Side-chain changes in a minibinder against phasin

The target was phasin from a Rickettsiales bacterium, possibly a single domain of it: MQNQNPFAQFTQNNPFAQFVQNNPFAEQMKSYSEFKSPNFDVNQMFSFSRRNAEAFSAASSVMVESMQNVSRNQAENFRTNVEEMLKTAKEMMGSGSPEINTTRQAELAKSLFEASFKNMREASEAMTKSVFEASDVLNKRAAESLDEISTMSKAA

The starting design was a 68-residue minibinder: SPGFYHRALPTLYSLASQLGPSSLPRLVRAKEDYLPEVDEALEADDLEGAAEAAVRLVERVREIKADD

In silico complex, binder last:
Amino acid sequence: MQNQNPFAQFTQNNPFAQFVQNNPFAEQMKSYSEFKSPNFDVNQMFSFSRRNAEAFSAASSVMVESMQNVSRNQAENFRTNVEEMLKTAKEMMGSGSPEINTTRQAELAKSLFEASFKNMREASEAMTKSVFEASDVLNKRAAESLDEISTMSKAA
Amino acid sequence: SPGFYHRALPTLYSLASQLGPSSLPRLVRAKEDYLPEVDEALEADDLEGAAEAAVRLVERVREIKADD
């Protein structure tokens, strides 16, 4: 119960990472390899499944790369604002005036909130764009897979 | 879940703002202990390590607040 790293939740439990680690097409291919029905070439089925797995891997890579870029930017923002927070606290130590210290705390809180909100907004926009890019990869593969099924049917 | 960093920074500010001036050296020491670990992790492109260091900083400040 001790490890509360929130990135473990995103990197270990996201649907794309779990799908890549637990490739459902591998079990489907085992089922197909036990049947030698007419009109189905086992090598074509393995190639079809490999291309599907490659498309899911590519889509997952888009999402992973986007999450890494967002995480990097947020960690850099965190570092910078922690430094600013402590610089302000040091200045308040030297002030001695309760009114100046209250004003400085309010200004710091406003600055940190505005920076955090801006970074969250930018992160959300980057993730949304990446979701569309990953979806485009999968949609293209879906169209290709339909064409491949049609071709395999005609080649029999 | 979460923008951990989105929540962590306001959390640190809230905890630190509740401390008196006598706790400032401990806050500075906590920053000096953990922020370089964030930097080192970022230079190594170890984003999970950077987050773990940030978590430790937040938890250290919580300990300082509890002792206040």

Nothing here was measured, and every structure and effect on binding is a computed prediction.

Round 1. The starting design was the template, meaning the best design so far, against which a change was judged. L57A shortened a leucine in the binder's third helix that rested against target F78 and V82. The variant showed greatly reduced predicted binding and had no reliable placement on the target. Alanine's methyl group probably could not fill the space beside those hydrophobic residues.

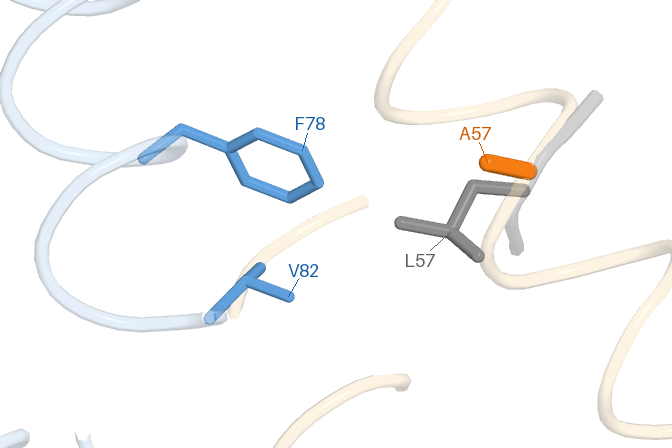
L57A beside target F78 and V82, with the old side chain in gray, the new one in orange and target residues in blue. These views use one predicted model apiece and draw its polar contacts as dashes; the description keeps to bonds found in a majority of the models.

Round 2. L57V put valine at the same spot next to target F78 and V82. Scored against the template, its binding was predicted to be far worse, and its position on the target was uncertain. Valine is hydrophobic but shorter and branched nearer the backbone, so leucine's particular shape seemed to matter.

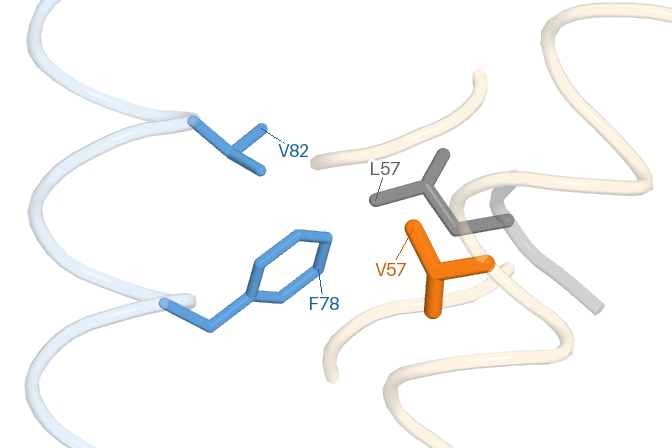
L57V with target F78 and V82.

Round 3. A54V enlarged a third-helix alanine that touched target F78. Introduced into the template, it produced essentially no net change in predicted binding and was not kept. The valine still met F78. Binder L9 and L27 gained contacts with target F78 and L86, respectively, while binder L57 lost target V82, so gains and losses may have cancelled.

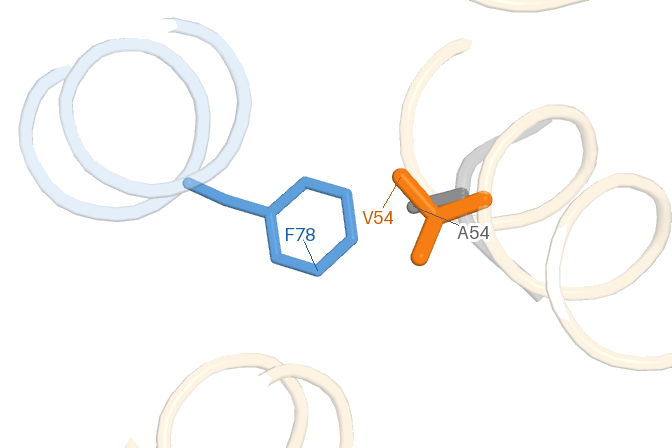
A54V next to target F78.

Round 4. Y5M replaced a first-helix tyrosine that lay against target Q74, A75 and F78. The variant showed much weaker predicted binding, with no dependable model of the complex. A flexible methionine probably could not reproduce the broad, rigid surface of the ring.

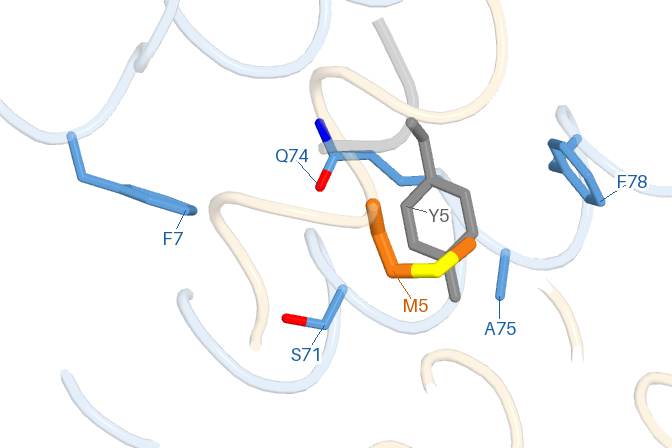
Y5M among target F7, S71, Q74, A75 and F78.

Round 5. L24A trimmed a second-helix leucine that contacted target A89 and M93. Compared with the template, its predicted binding was judged far worse, and it could not be placed with confidence. The leucine likely covered this end of the target's hydrophobic surface, which alanine would leave exposed.

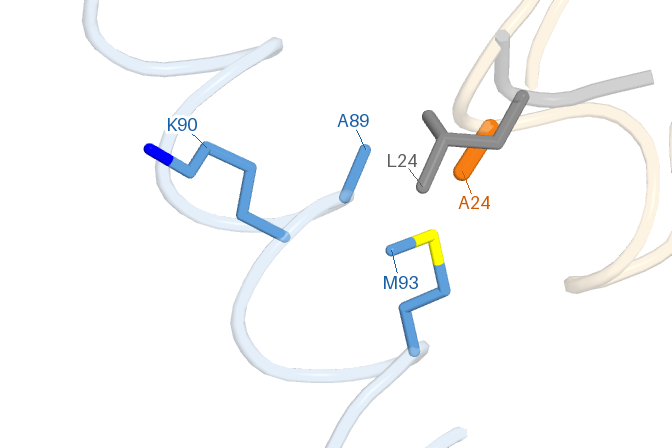
L24A with target A89, K90 and M93.

Round 6. Y5Q put glutamine in place of the tyrosine facing target Q74, A75 and F78. In the template, it produced a large predicted loss of binding and left the arrangement of the complex in doubt. Neither a polar nor a nonpolar flexible chain had substituted for tyrosine, which suggested that the ring was important.

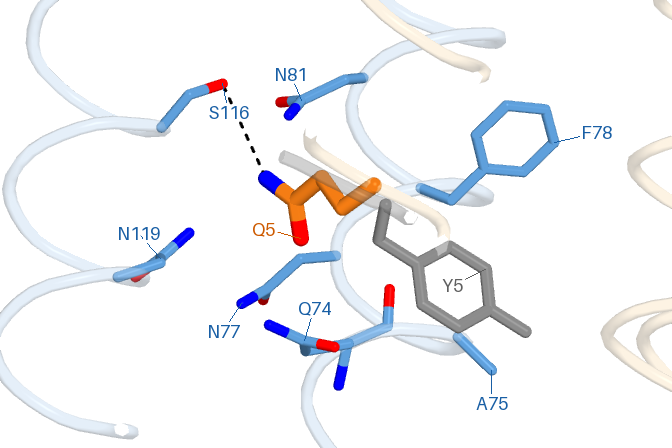
Y5Q and its target surroundings, including Q74, A75, F78 and N81.

Round 7. L12P changed a first-helix leucine that sat against target F78 and M85. The variant showed sharply reduced predicted binding, and no trustworthy complex emerged. Proline lacks the backbone NH needed for a helical hydrogen bond, so it may have distorted the helix as well as removing leucine's contacts.

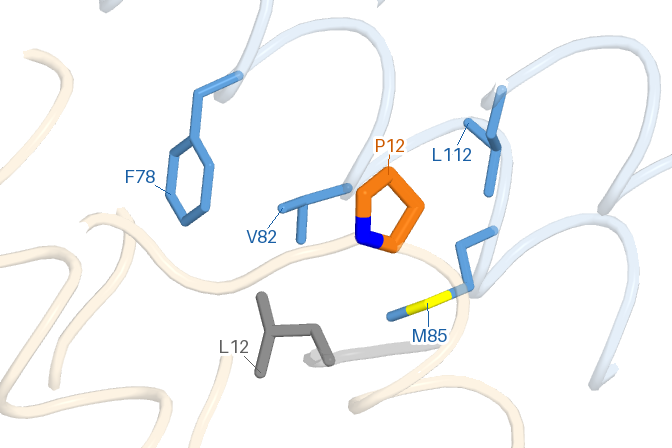
L12P near target F78, V82, M85 and L112.

Round 8. V38A shortened a second-helix valine that had no consistent contact with the target. Scored against the template, its predicted binding was far better, and this variant became the new template. The alanine only grazed target R79. Elsewhere, binder L9 gained target F78, and binder V28 gained target L86 and M93. Binder K31 lost its salt bridge to target E83, while binder L35 and L42 lost target V82 and R72, respectively. The alanine's own contact hardly explained the gain, but its smaller size may have let the helices settle differently against the target.

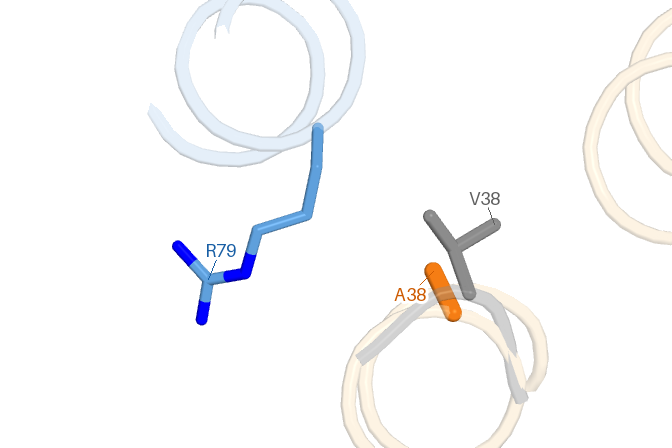
V38A beside target R79.

Round 9. F4L replaced a first-helix phenylalanine that made no persistent contact with the target. Introduced into the new template, it left predicted binding about the same and was not carried forward. The leucine made no lasting contact either, which probably explained why the ring could be spared.

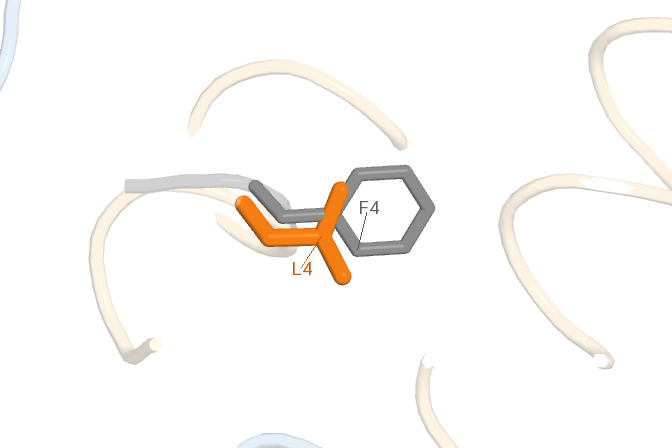
F4L, with no target residue close enough to be drawn.

Round 10. V28I lengthened a second-helix valine that now nestled against target L86, A89, K90 and M93. The variant showed roughly unchanged predicted binding, so valine stayed. Isoleucine touched the same residues, while binder H6 gained a hydrogen bond to target S116 and binder Y13 lost target M85. The site apparently had room for the extra carbon but drew little benefit from it.

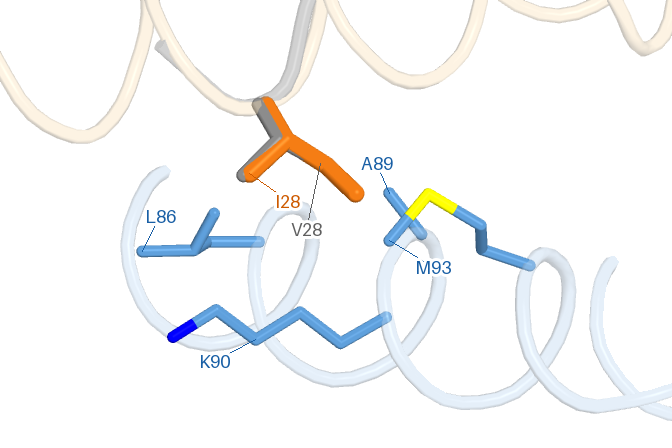
V28I against target L86, A89, K90 and M93.

Round 11. L57W put tryptophan in place of the third-helix leucine, which in this template touched target V82. Its predicted binding was judged far worse than the template's, with no reliable bound arrangement. The large ring probably crowded the site. Together with the alanine and valine results, this suggested a space closely fitted to leucine, whether at the interface or within the binder's own core.

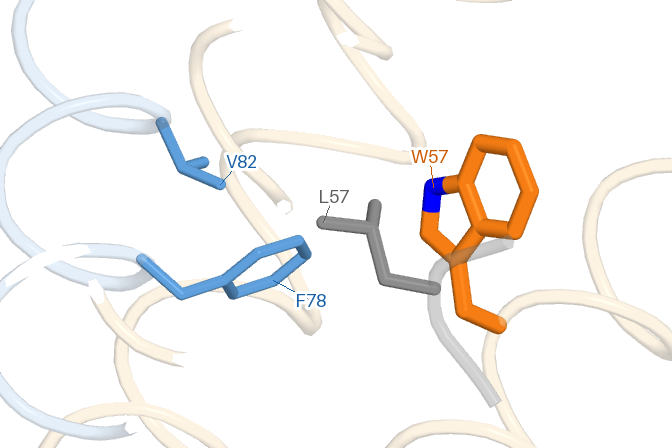
L57W with target F78 and V82.

Round 12. L9M exchanged a first-helix leucine that contacted target F78 and N81. In the template, it produced no appreciable change in predicted binding and was not adopted. Methionine kept those contacts and also reached target M85 and L112, while binder Y13 lost M85. A flexible chain of similar volume seemed to fit, though touching more residues brought no clear advantage.

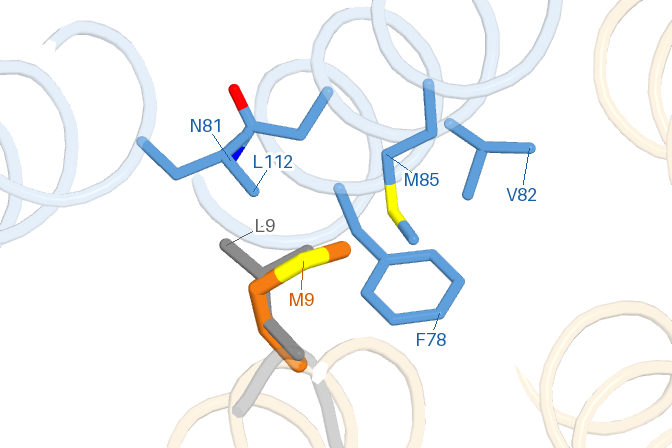
L9M among target F78, N81, V82, M85 and L112.

Round 13. L9W placed tryptophan at that same position by target F78 and N81. The variant showed greatly reduced predicted binding and could not be positioned reliably. A site that accepted leucine and methionine was probably too tight for a rigid double ring.

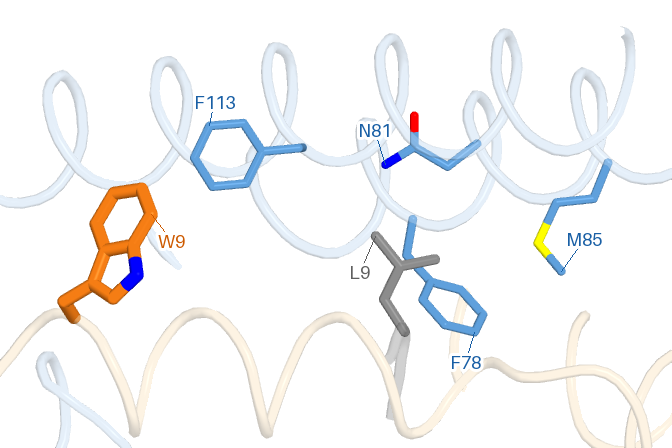
L9W near target F78, N81, M85 and F113.

Round 14. V28A cut back the valine that met target L86, A89, K90 and M93. Against the template, its binding was computed to be far worse, and the modelled complex was unreliable. Since valine and isoleucine had performed alike, this patch appeared to need more hydrophobic bulk than alanine offered.

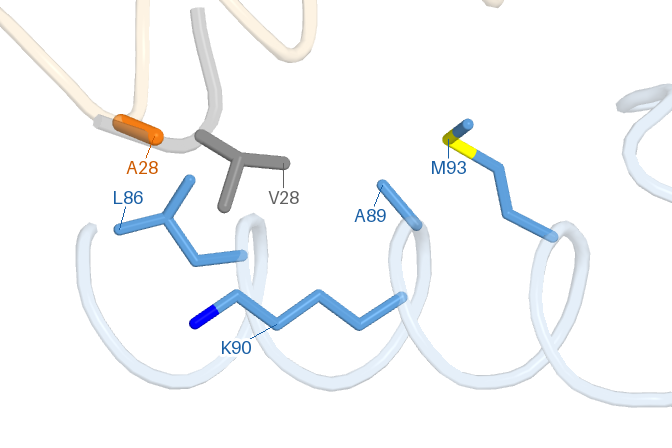
V28A with target L86, A89, K90 and M93.

Round 15. E32R reversed the charge of a second-helix glutamate that touched target L86 and formed a salt bridge with target K90. Introduced into the template, it produced a large loss in predicted binding and no convincing placement. Arginine would remove the salt bridge and set a positive charge beside the lysine, so repulsion was a likely contributor.

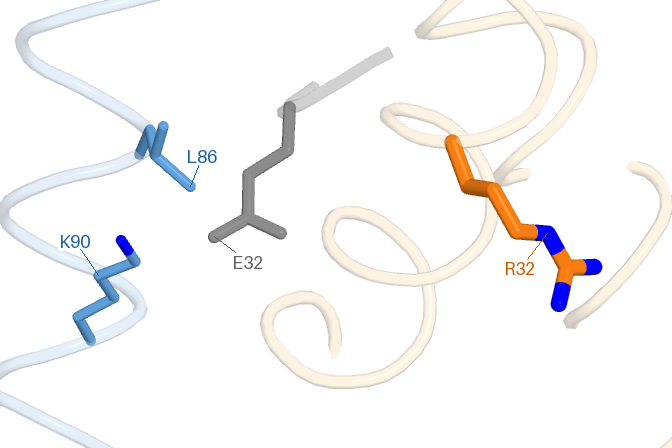
E32R beside target L86 and K90.

Round 16. K31L replaced a second-helix lysine that lay along target V82, M85 and L86. The variant showed improved predicted binding and became the template. Leucine touched the same residues, while binder L35 regained target V82 and binder Y13 lost target M85. The lysine's salt bridge had already gone in round 8, so leucine probably supplied the hydrophobic contact without the cost of holding a charge near a nonpolar surface.

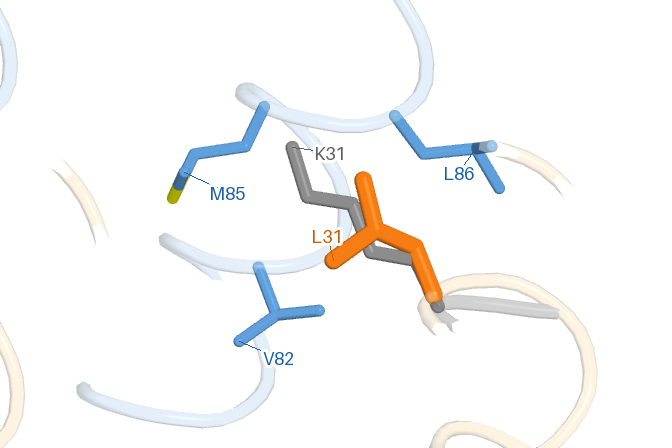
K31L against target V82, M85 and L86.

The best design overall combined V38A and K31L. It was predicted to bind far better than the starting design, and its interface was modelled with confidence.

Its sequence was: SPGFYHRALPTLYSLASQLGPSSLPRLVRALEDYLPEADEALEADDLEGAAEAAVRLVERVREIKADD

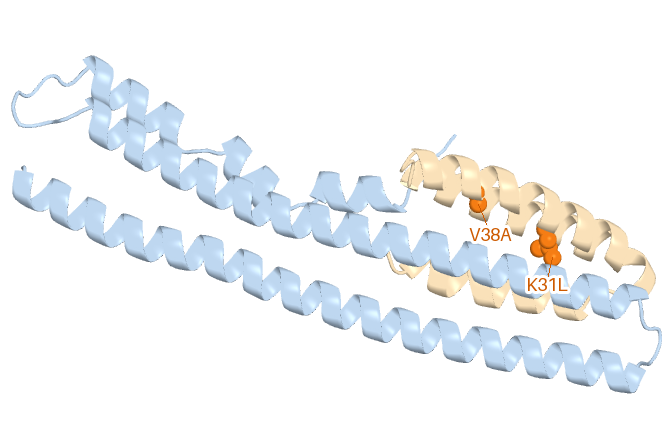
The final complex, with the target in pale blue, the binder in pale orange and the side chains that differ from the start as orange spheres.

So what did this target want? The predictions favored close hydrophobic coverage of the helical face running through target F78, V82, M85, L86, A89 and M93. On the binder, that meant tyrosine at position 5, leucine at 12, 24, 31 and 57, leucine or methionine at 9, and valine or isoleucine at 28. Position 54 accepted alanine or valine, and position 38 did better with alanine, although it scarcely reached the target.

Alongside that face, the predictions favored glutamate at binder position 32, opposite target K90. Binder D39 and D45 also paired with target R79 and R72, and binder Y13 met target L108, A109 and L112, but those binder positions were never varied.

The changes to avoid, on these predictions, were shrinking binder positions 24, 28 or 57, forcing tryptophan into 9 or 57, trading the ring at 5 for a flexible chain, putting proline at 12, and placing a positive charge at 32.